Mutating a minibinder against an SRPBCC family protein

The target was an SRPBCC family protein from Sphingopyxis.

Target sequence: MAPDHQAAEAGSTDVMDVQAEFSIEIDAPCSVVWEKVVNLADRPTLKSFSPLTGNWPSETASALVVMDKGTDMIRTETVVKMVPGERFLLKVEAPDSGILAWLDHRIRSSARGSELTMSVIVSVKAPDASIDREAYIAATIDALEQTLTGYRAKVAERI

Starting binder sequence: MFKINFDKVFKKLSGKLTKKEMKAFRKLAKKYRKEYPEEFDSFIDQFFVYIQFFKEFRKLLKKLK

Folding the sequences together gives this model.
């Protein structure tokens, strides 16, 4: 969570927290969904995924991640909690971009296969433009919904 | 599938923008769609692109004022 002192700075720089959660049903076993959730090294938008510590996706494993476009956006991703087939909690730190995020994935059995729930907490240094808060909230919700829908689609392609 | 698009964000913002600003938003959104033609595999990658989009859009808004 953002520091209290930073929230008291000049009105041109604020830290904004966004929380969102979304769940979907996926017609596949939890182990199949798990493989998609933790296989983060092969994302098509990355320039590089460079392990720093541990063995991905084990707890405490971390990696330096650079996106292919958008001026080499750089972040560290760390596995905070991992229960195979059930839970995968990532911390994402990009201090140069003013971003700190917690991405929690939970998988459980359901009547149709699996229920995948993703809960996110994102802290962003948000400029004071009038559009920032609503725009960031909309973007967070849209990205979350699209991500889960994409997992379901990619699992369906392999079955 | 989900390619990056800005429809939901545009819908939330459209009542707050002039016609000129809406045209700038759509032009920038088209540029980003061309830059990121692939489907996104993760929340955080897509979120980073949205953050960069908003930073660039704010610069455009300042030029239009």
């Amino acid at each position: 969570m953002a520091p209290d002192h930073q929230a008291a700075e000049a009105g041109s720089t604020d830290v904004m927290d966004v929380q969102a959660e979304f769940s979907i049903e996926i017609d596949a076993p939890c182990s199949v969904v798990w493989e998609k959730v933790v296989n983060l090294a092969d994302r098509p938008t990355l320039k590089s995924f460079s392990p720093l510590t541990g063995n991905w996706p084990s707890e405490t494993a971390s990696a330096l991640v650079v996106m292919d476009k958008g001026t080499d956006m750089i972040r560290t991703e760390t596995v905070v909690k991992m229960v195979p087939g059930e839970r995968f909690l990532l911390k994402v730190e990009a201090p140069d971009s003013g971003i700190l995020a917690w991405l929690d994935h939970r998988i459980r059995s359901s009547a149709r296969g699996s229920e995948l729930t993703m809960s996110v907490i994102v802290s962003v240094k948000a400029p004071d433009a009038s559009i920032d808060r609503e725009a960031y909230i909309a973007a967070t919700i849209d990205a979350l919904e699209q991500t889960l829908t994409g997992y379901r689609a990619k699992v369906a392609e392999r079955i | 599938m989900f390619k990056i698009n800005f429809d939901k964000v545009f819908k939330k913002l459209s009542g707050k923008l002039t016609k000129k600003e809406m045209k700038a938003f759509r032009k920038l959104a088209k540029k980003y769609r061309k830059e990121y033609p692939e489907e996104f595999d993760s929340f955080i990658d897509q979120f980073f692109v949205y953050i960069q989009f908003f930073k660039e859009f704010r610069k455009l808004l300042k030029k239009l004022k």

All structures and binding effects described here were computed, not measured.

Under the binder mutations leucine 13 to isoleucine, glutamine 46 to proline and isoleucine 51 to valine, the interface was predicted to become weaker than in the starting design, which remained the reference. Ile13 and Val51 kept their predecessors' contacts, but Pro46, in the third helix, only grazed target Ala143. The binder's Asp45 also lost its salt bridge to target Arg43. Proline lacks a backbone hydrogen bond donor and may have disturbed the helix.

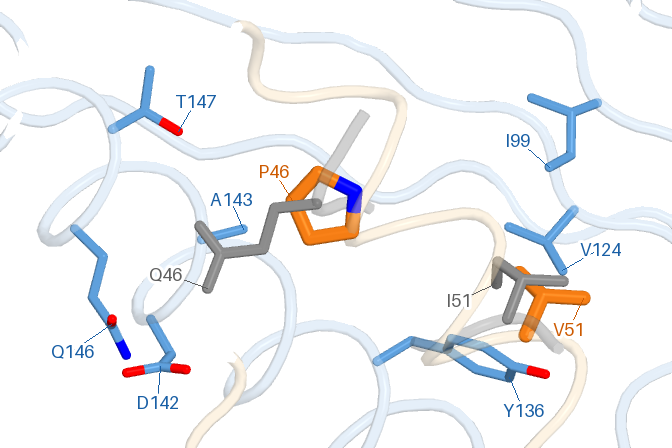
Isoleucine 51 to valine and glutamine 46 to proline near target Ile99, Tyr136 and Ala143, with old side chains gray, new ones orange and target residues blue. Here and below, any dashes link polar atoms that lie close in one sampled model; the description keeps to bonds found in a majority of the models.

In the variant with isoleucine 44 to methionine, glutamine 46 to isoleucine and phenylalanine 54 to leucine, the predicted interaction was strengthened. Flexible Met44 kept target Arg75, Val92 and Leu103 and also reached Ala101, plausibly fitting these strands better. Ile46 offered a nonpolar surface to target Ala143, while Leu54 traded target Tyr136 and Ala139 for Ile131. The credit could not be divided, and all three mutations entered the reference.

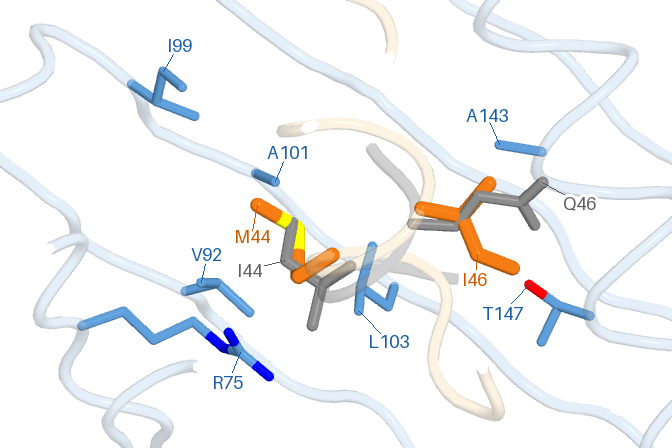
Isoleucine 44 to methionine and glutamine 46 to isoleucine near target Val92, Ala101, Leu103 and Ala143.

With leucine 13 to isoleucine, phenylalanine 43 to tyrosine and isoleucine 46 to valine, binding was expected to be far poorer. Ile13 lost target Asp132, and Val46 still met target Ala143. Phe43 had occupied a hydrophobic pocket including target Leu103, Met118, Val120, Val122 and Leu144. Tyr43 stayed there and hydrogen bonded to the backbone of target Thr140, but that bond may not have repaid the cost of burying a hydroxyl.

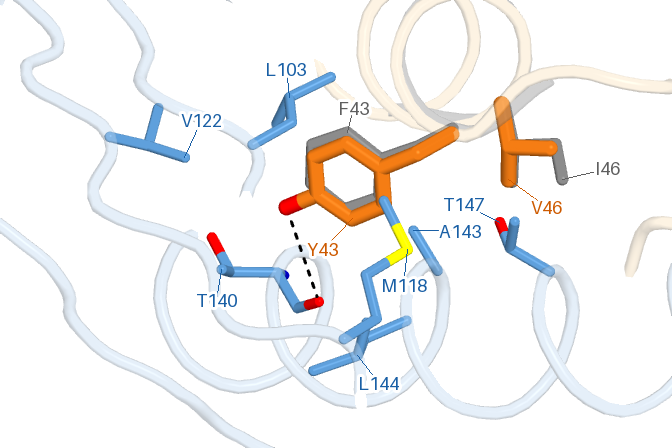
Phenylalanine 43 to tyrosine and isoleucine 46 to valine among target Leu103, Met118, Thr140 and Ala143.

Under leucine 13 to isoleucine, methionine 44 to phenylalanine and phenylalanine 48 to tyrosine, the modelled interface became neither stronger nor weaker, so the reference stood. Phe44 exchanged target Leu103 for Ala94 and Ile99, and Tyr48 exchanged target Ile99 for Met67, so gains may have offset losses. Ile13 appeared tolerable, which pointed to its companion mutations in the earlier setbacks.

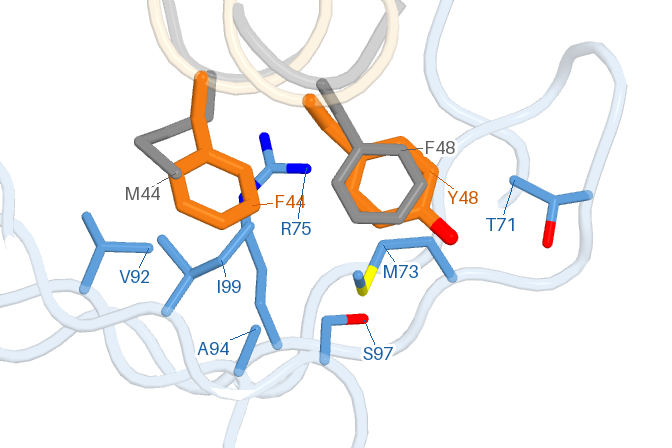
Methionine 44 to phenylalanine and phenylalanine 48 to tyrosine near target Met73, Val92, Ala94 and Ile99.

In the variant with glutamate 38 to leucine, glutamate 39 to aspartate and tyrosine 50 to phenylalanine, the computed interaction was weakened. Leu38 could not keep the salt bridge to target Lys69, and Phe50 lacked the hydroxyl that had bonded to target Asp142. Asp39 took over a salt bridge to target Lys154 from the binder's Asp41, but lay near the like charge of target Glu157. The polar losses probably outweighed that exchange.

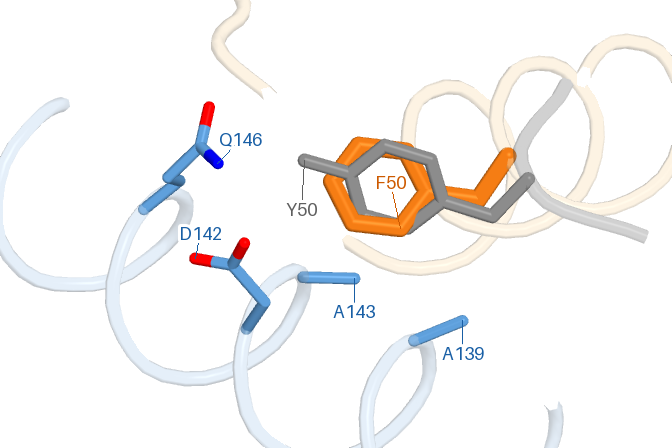
Tyrosine 50 to phenylalanine beside target Ala139, Asp142 and Ala143.

With asparagine 5 to alanine, aspartate 45 to asparagine and arginine 58 to tyrosine, predicted binding was far poorer. The variant could not be placed reliably on the target, so its contacts were unknown. Asn5 and Arg58 had been marginal to the interface, whereas Asp45 had formed a salt bridge with target Arg75 that a neutral amide could not reproduce. That alone did not establish the cause.

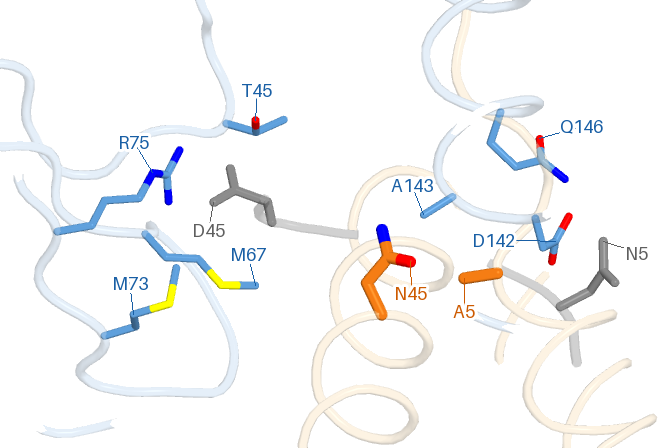
Aspartate 45 to asparagine and asparagine 5 to alanine, laid onto the reference pose near target Met67, Arg75 and Asp142.

Under glutamate 39 to lysine, phenylalanine 40 to glutamine and phenylalanine 47 to lysine, the interface was predicted to become much weaker, with no dependable binding geometry. Glu39 had only brushed the target, and Phe40 had touched its Met67. Phe47 had nestled against target Val122, Val124, Tyr136 and Thr140, so a charge in that largely nonpolar site was the likeliest problem.

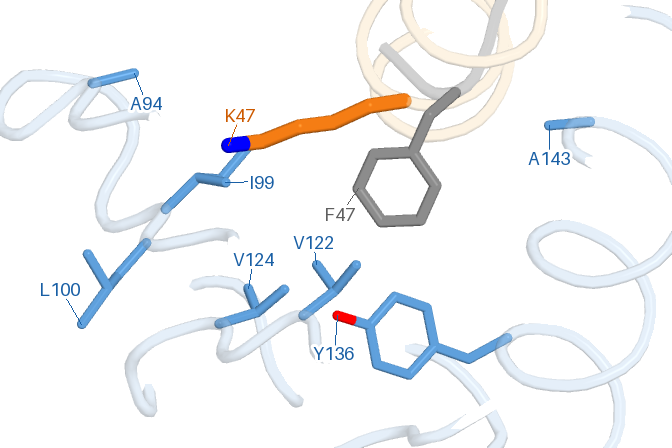
Phenylalanine 47 to lysine, laid onto the reference pose near target Val122, Val124 and Tyr136.

In the variant with phenylalanine 2 to asparagine, phenylalanine 48 to tyrosine and glutamine 52 to leucine, the predicted interaction was greatly weakened and the pose was uncertain. Phe2 had rested on target Gln146, and Phe48 and Gln52 had both touched target Thr71. Tyr48 had been tolerated before, and the old contacts did not explain so large a drop.

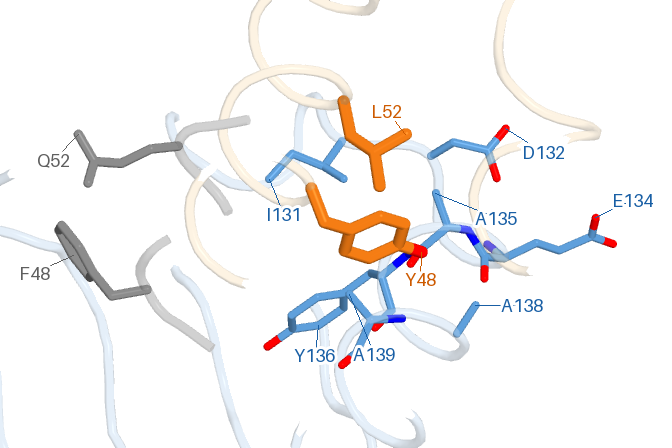
Phenylalanine 48 to tyrosine and glutamine 52 to leucine, laid onto the reference pose, with target Ile131, Ala135 and Tyr136 drawn.

With lysine 8 to arginine, lysine 12 to alanine and tyrosine 50 to serine, binding was expected to be far poorer, again without a trustworthy pose. Arginine kept the charge that Lys8 had paired with target Glu145. The other mutations removed bulk from against one target helix, where Lys12 had covered Ala138 and Tyr50 had covered Ala139, Asp142 and Ala143. Uncovering that surface may have been costly.

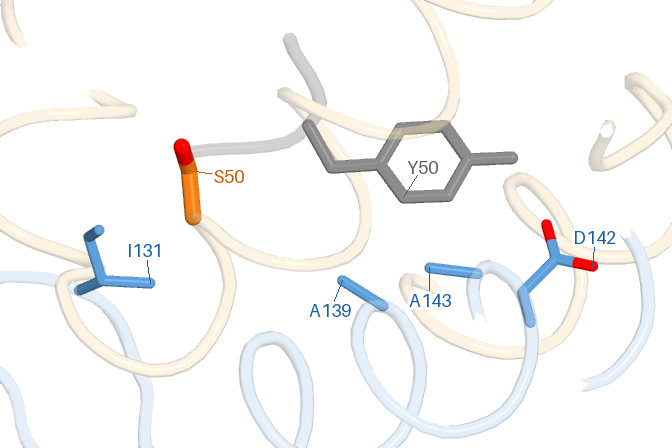
Tyrosine 50 to serine, laid onto the reference pose beside target Ala139, Asp142 and Ala143.

Under phenylalanine 2 to asparagine, phenylalanine 40 to leucine and lysine 55 to arginine, the modelled interface became stronger. Asn2 added a hydrogen bond to target Thr149, and Leu40 touched target Thr45 as well as Met67. Lys55 had leaned on target Ile131, whereas Arg55 hydrogen bonded to the backbone of target Ser97 and Lys125, a bridging role suited to its broad guanidinium group. Any of these might have helped, and all joined the reference.

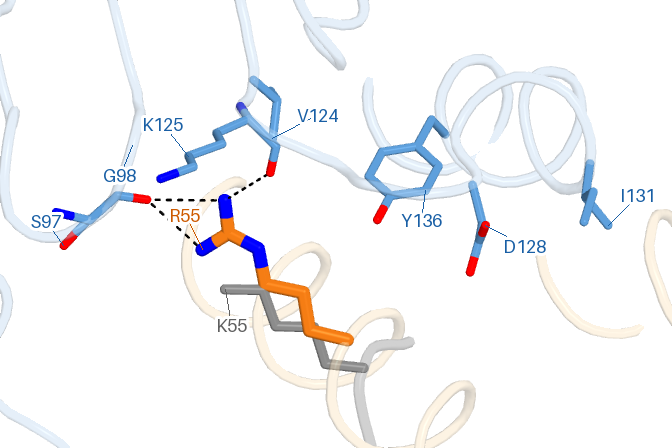
Lysine 55 to arginine near target Ser97, Lys125 and Ile131.

In the variant with leucine 40 to glutamine, aspartate 45 to asparagine and glutamine 52 to isoleucine, the computed interaction was preserved, and the reference was unchanged. Gln40 lost target Met67, and position 52 stayed marginal. Asn45 replaced the salt bridge with hydrogen bonds to target Arg75 and Thr45. The charge therefore seemed dispensable here, making Asn45 a doubtful sole cause of the earlier large drop.

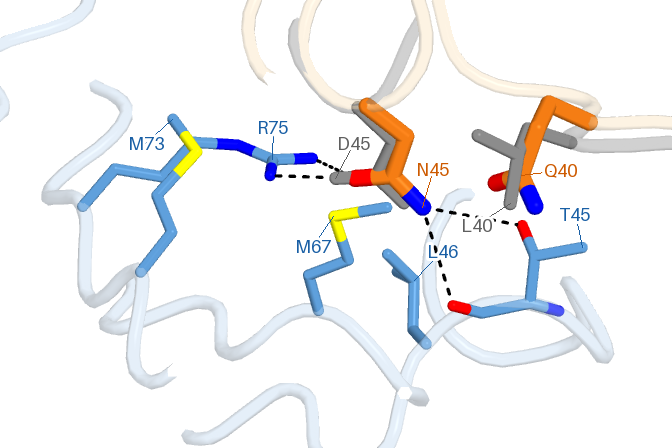
Aspartate 45 to asparagine and leucine 40 to glutamine near target Thr45, Met67 and Arg75.

With leucine 13 to isoleucine, isoleucine 46 to serine and glutamine 52 to threonine, predicted binding was comparable, and none was kept. Ile13 still met target Ala135, and Thr52 only skimmed target Met73. Ser46 gave up most of the packing against target Ala143 and Gln146, suggesting that position 46 did not need a large hydrophobic side chain.

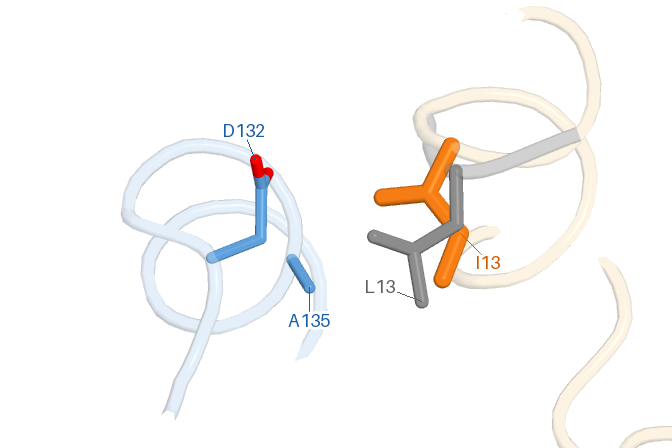
Leucine 13 to isoleucine beside target Asp132 and Ala135.

Under methionine 1 to serine, lysine 8 to arginine and phenylalanine 48 to tyrosine, the interface was predicted to become stronger, and this design became the reference. Position 1 made no lasting contact either way. Arg8 kept the salt bridges to target Asp142 and Glu145 while adding packing on Ala138 and Ile141. Tyr48 gained target Met67 and a hydrogen bond to Thr71. Both Arg8 and Tyr48 had appeared in much poorer designs, so any benefit apparently depended on the accompanying residues.

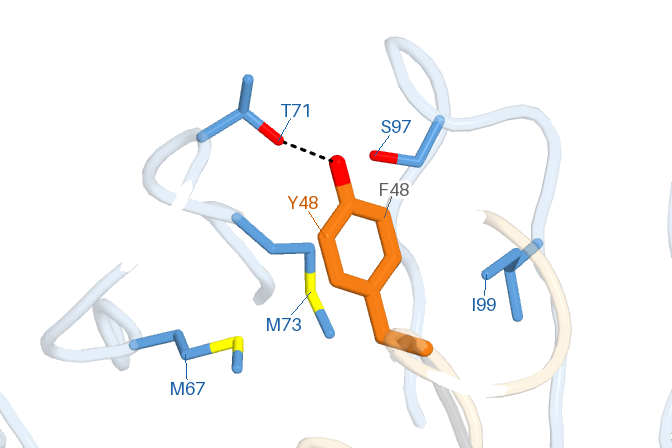
Phenylalanine 48 to tyrosine among target Met67, Thr71, Met73 and Ser97.

In the variant with aspartate 41 to glycine, methionine 44 to phenylalanine and tyrosine 50 to serine, the modelled interaction was greatly weakened. Gly41, in a binder loop, kept a backbone hydrogen bond to target Thr45 but lost the side-chain bonds. Ser50 scarcely reached target Ala139 and lost the hydrogen bond to Gln146. Phe44 made much the same exchange as when it was tolerated, so the two truncations were the stronger suspects.

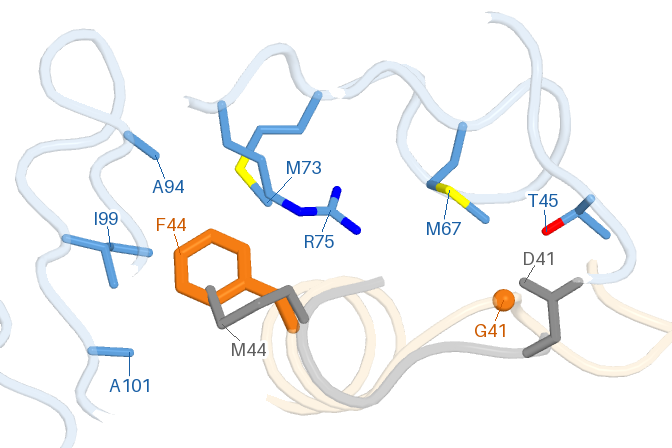
Methionine 44 to phenylalanine and aspartate 41 to glycine near target Thr45, Arg75 and Ile99.

With leucine 13 to asparagine, leucine 40 to phenylalanine and arginine 58 to tyrosine, binding was expected to be poorer. Polar Asn13 no longer held target Asp132 and Ala135, and the binder's nearby Lys16 lost its salt bridge to Asp132. Phe40 remained peripheral. Tyr58 spread from target Ser130 onto Ile131 and Asp132, but this apparently did not make up for a looser first helix.

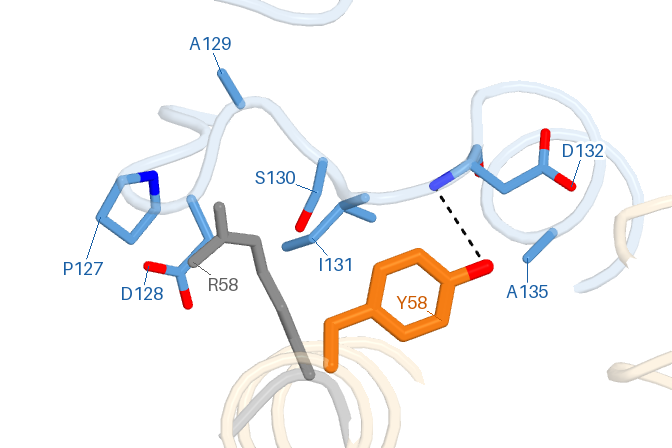
Arginine 58 to tyrosine beside target Ser130, Ile131 and Asp132.

Under aspartate 41 to alanine, isoleucine 51 to aspartate and leucine 54 to threonine, the computed interface became weaker. Ala41 lost the hydrogen bonds to target Thr45. Asp51 hydrogen bonded to target Tyr136 but left Val124, and Thr54 moved from target Ile131 and Ala135 to Tyr136. Both the lost loop anchor and the added polarity against a hydrophobic patch could have contributed.

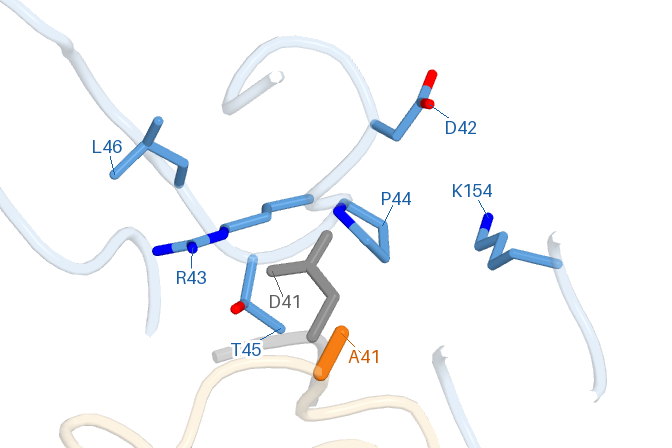
Aspartate 41 to alanine near target Arg43, Pro44 and Thr45.

In the variant with leucine 13 to glycine, aspartate 45 to leucine and arginine 58 to tyrosine, the predicted interaction was weakened. Gly13, with no side chain and little helix preference, made only faint contact around target Ala135. Leu45 touched target Thr45 and Met67 but, unlike aspartate or asparagine, offered Arg75 no polar partner. Tyr58 again added target Ile131, seemingly without compensating.

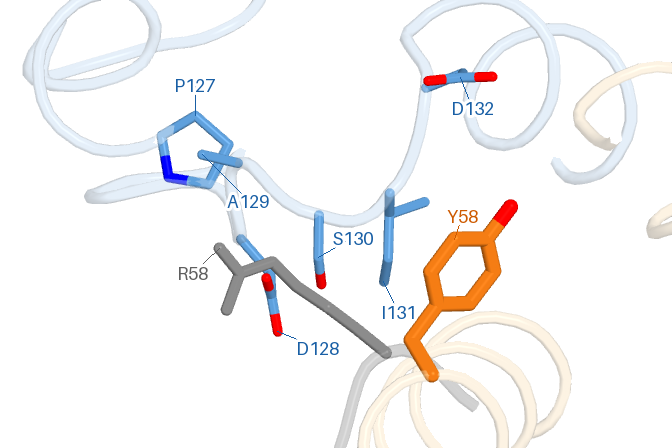
Arginine 58 to tyrosine near target Ser130 and Ile131.

With leucine 13 to glutamate, aspartate 41 to glutamate and arginine 55 to histidine, predicted binding was far poorer, and no reliable pose emerged. Glu13 would have brought a negative charge near target Asp132. The longer Glu41 might have missed the bonds to target Thr45, and His55 was probably too short to bridge target Ser97 and Lys125.

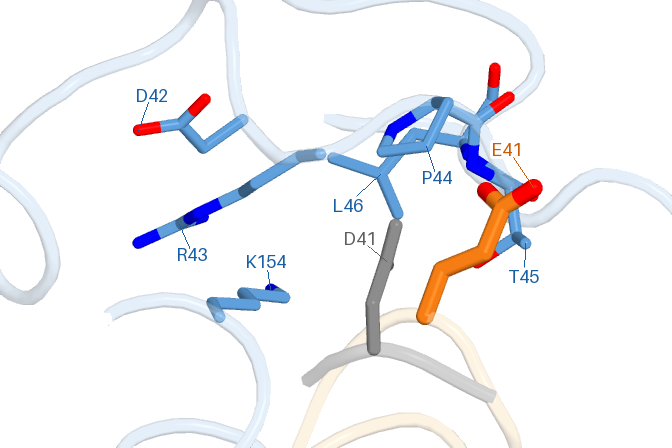
Aspartate 41 to glutamate, laid onto the reference pose near target Arg43 and Thr45.

Under glutamate 35 to isoleucine, leucine 54 to asparagine and arginine 58 to histidine, the interface was predicted to become much weaker. Position 35 stayed marginal, Asn54 lost target Ala135, and His58 slipped off target Ser130. Farther away, the binder's Arg8 lost its salt bridge to target Glu145. Polarity at position 54 may again have hurt, though these changes only partly explained the size of the drop.

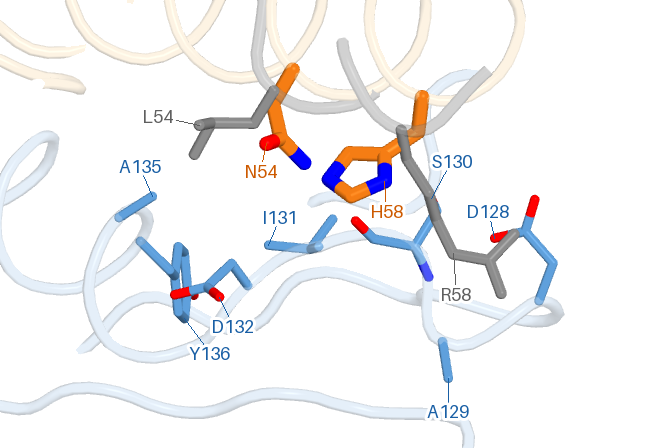
Arginine 58 to histidine and leucine 54 to asparagine near target Ser130, Ile131 and Ala135.

The best design was therefore the last reference, which carried Ser1, Asn2, Arg8, Leu40, Met44, Ile46, Tyr48, Leu54 and Arg55. It had a confidently modelled interface and was predicted to bind far better than the starting design.

Final binder sequence: SNKINFDRVFKKLSGKLTKKEMKAFRKLAKKYRKEYPEELDSFMDIFYVYIQFLREFRKLLKKLK

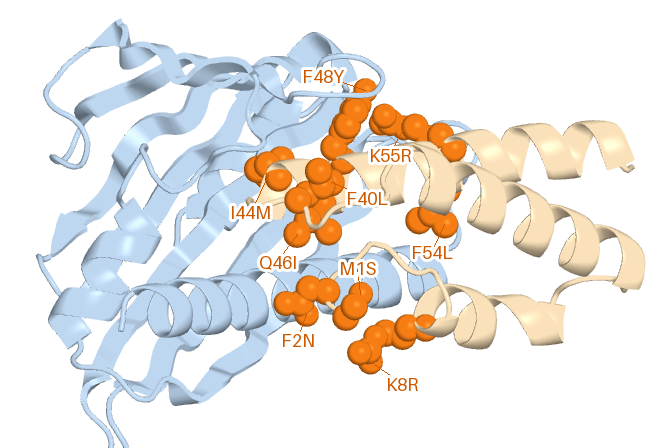
The final complex, with the target pale blue, the binder pale orange and side chains that differ from the start as orange spheres.

For this target, the predictions favored a hydrophobic face on the binder's third helix, although grouped mutations left each preference an inference. Phe43 and Phe47 filled the space between the target's strands and its long helix, with methionine or phenylalanine fitting at 44. Ile51 and Leu54 extended that face toward target Tyr136 and Ile131, and leucine or isoleucine at 13 covered target Ala135.

Around this core, the predictions favored polar groups with partners in reach: Asp41 for target Thr45, aspartate or asparagine at 45 for target Arg75, Arg8 for target Asp142 and Glu145, and Arg55 for the backbone of target Ser97 and Lys125. Tyrosines at 48 and 50 combined packing with hydrogen bonding, while positions 40, 46 and 52 accepted some variety. The predictions disfavored designs with a hydroxyl at 43, a charge at 47, proline at 46, polar residues at 13, 51 or 54, glycine at 13, or replacements for Asp41, Tyr50 or Arg58.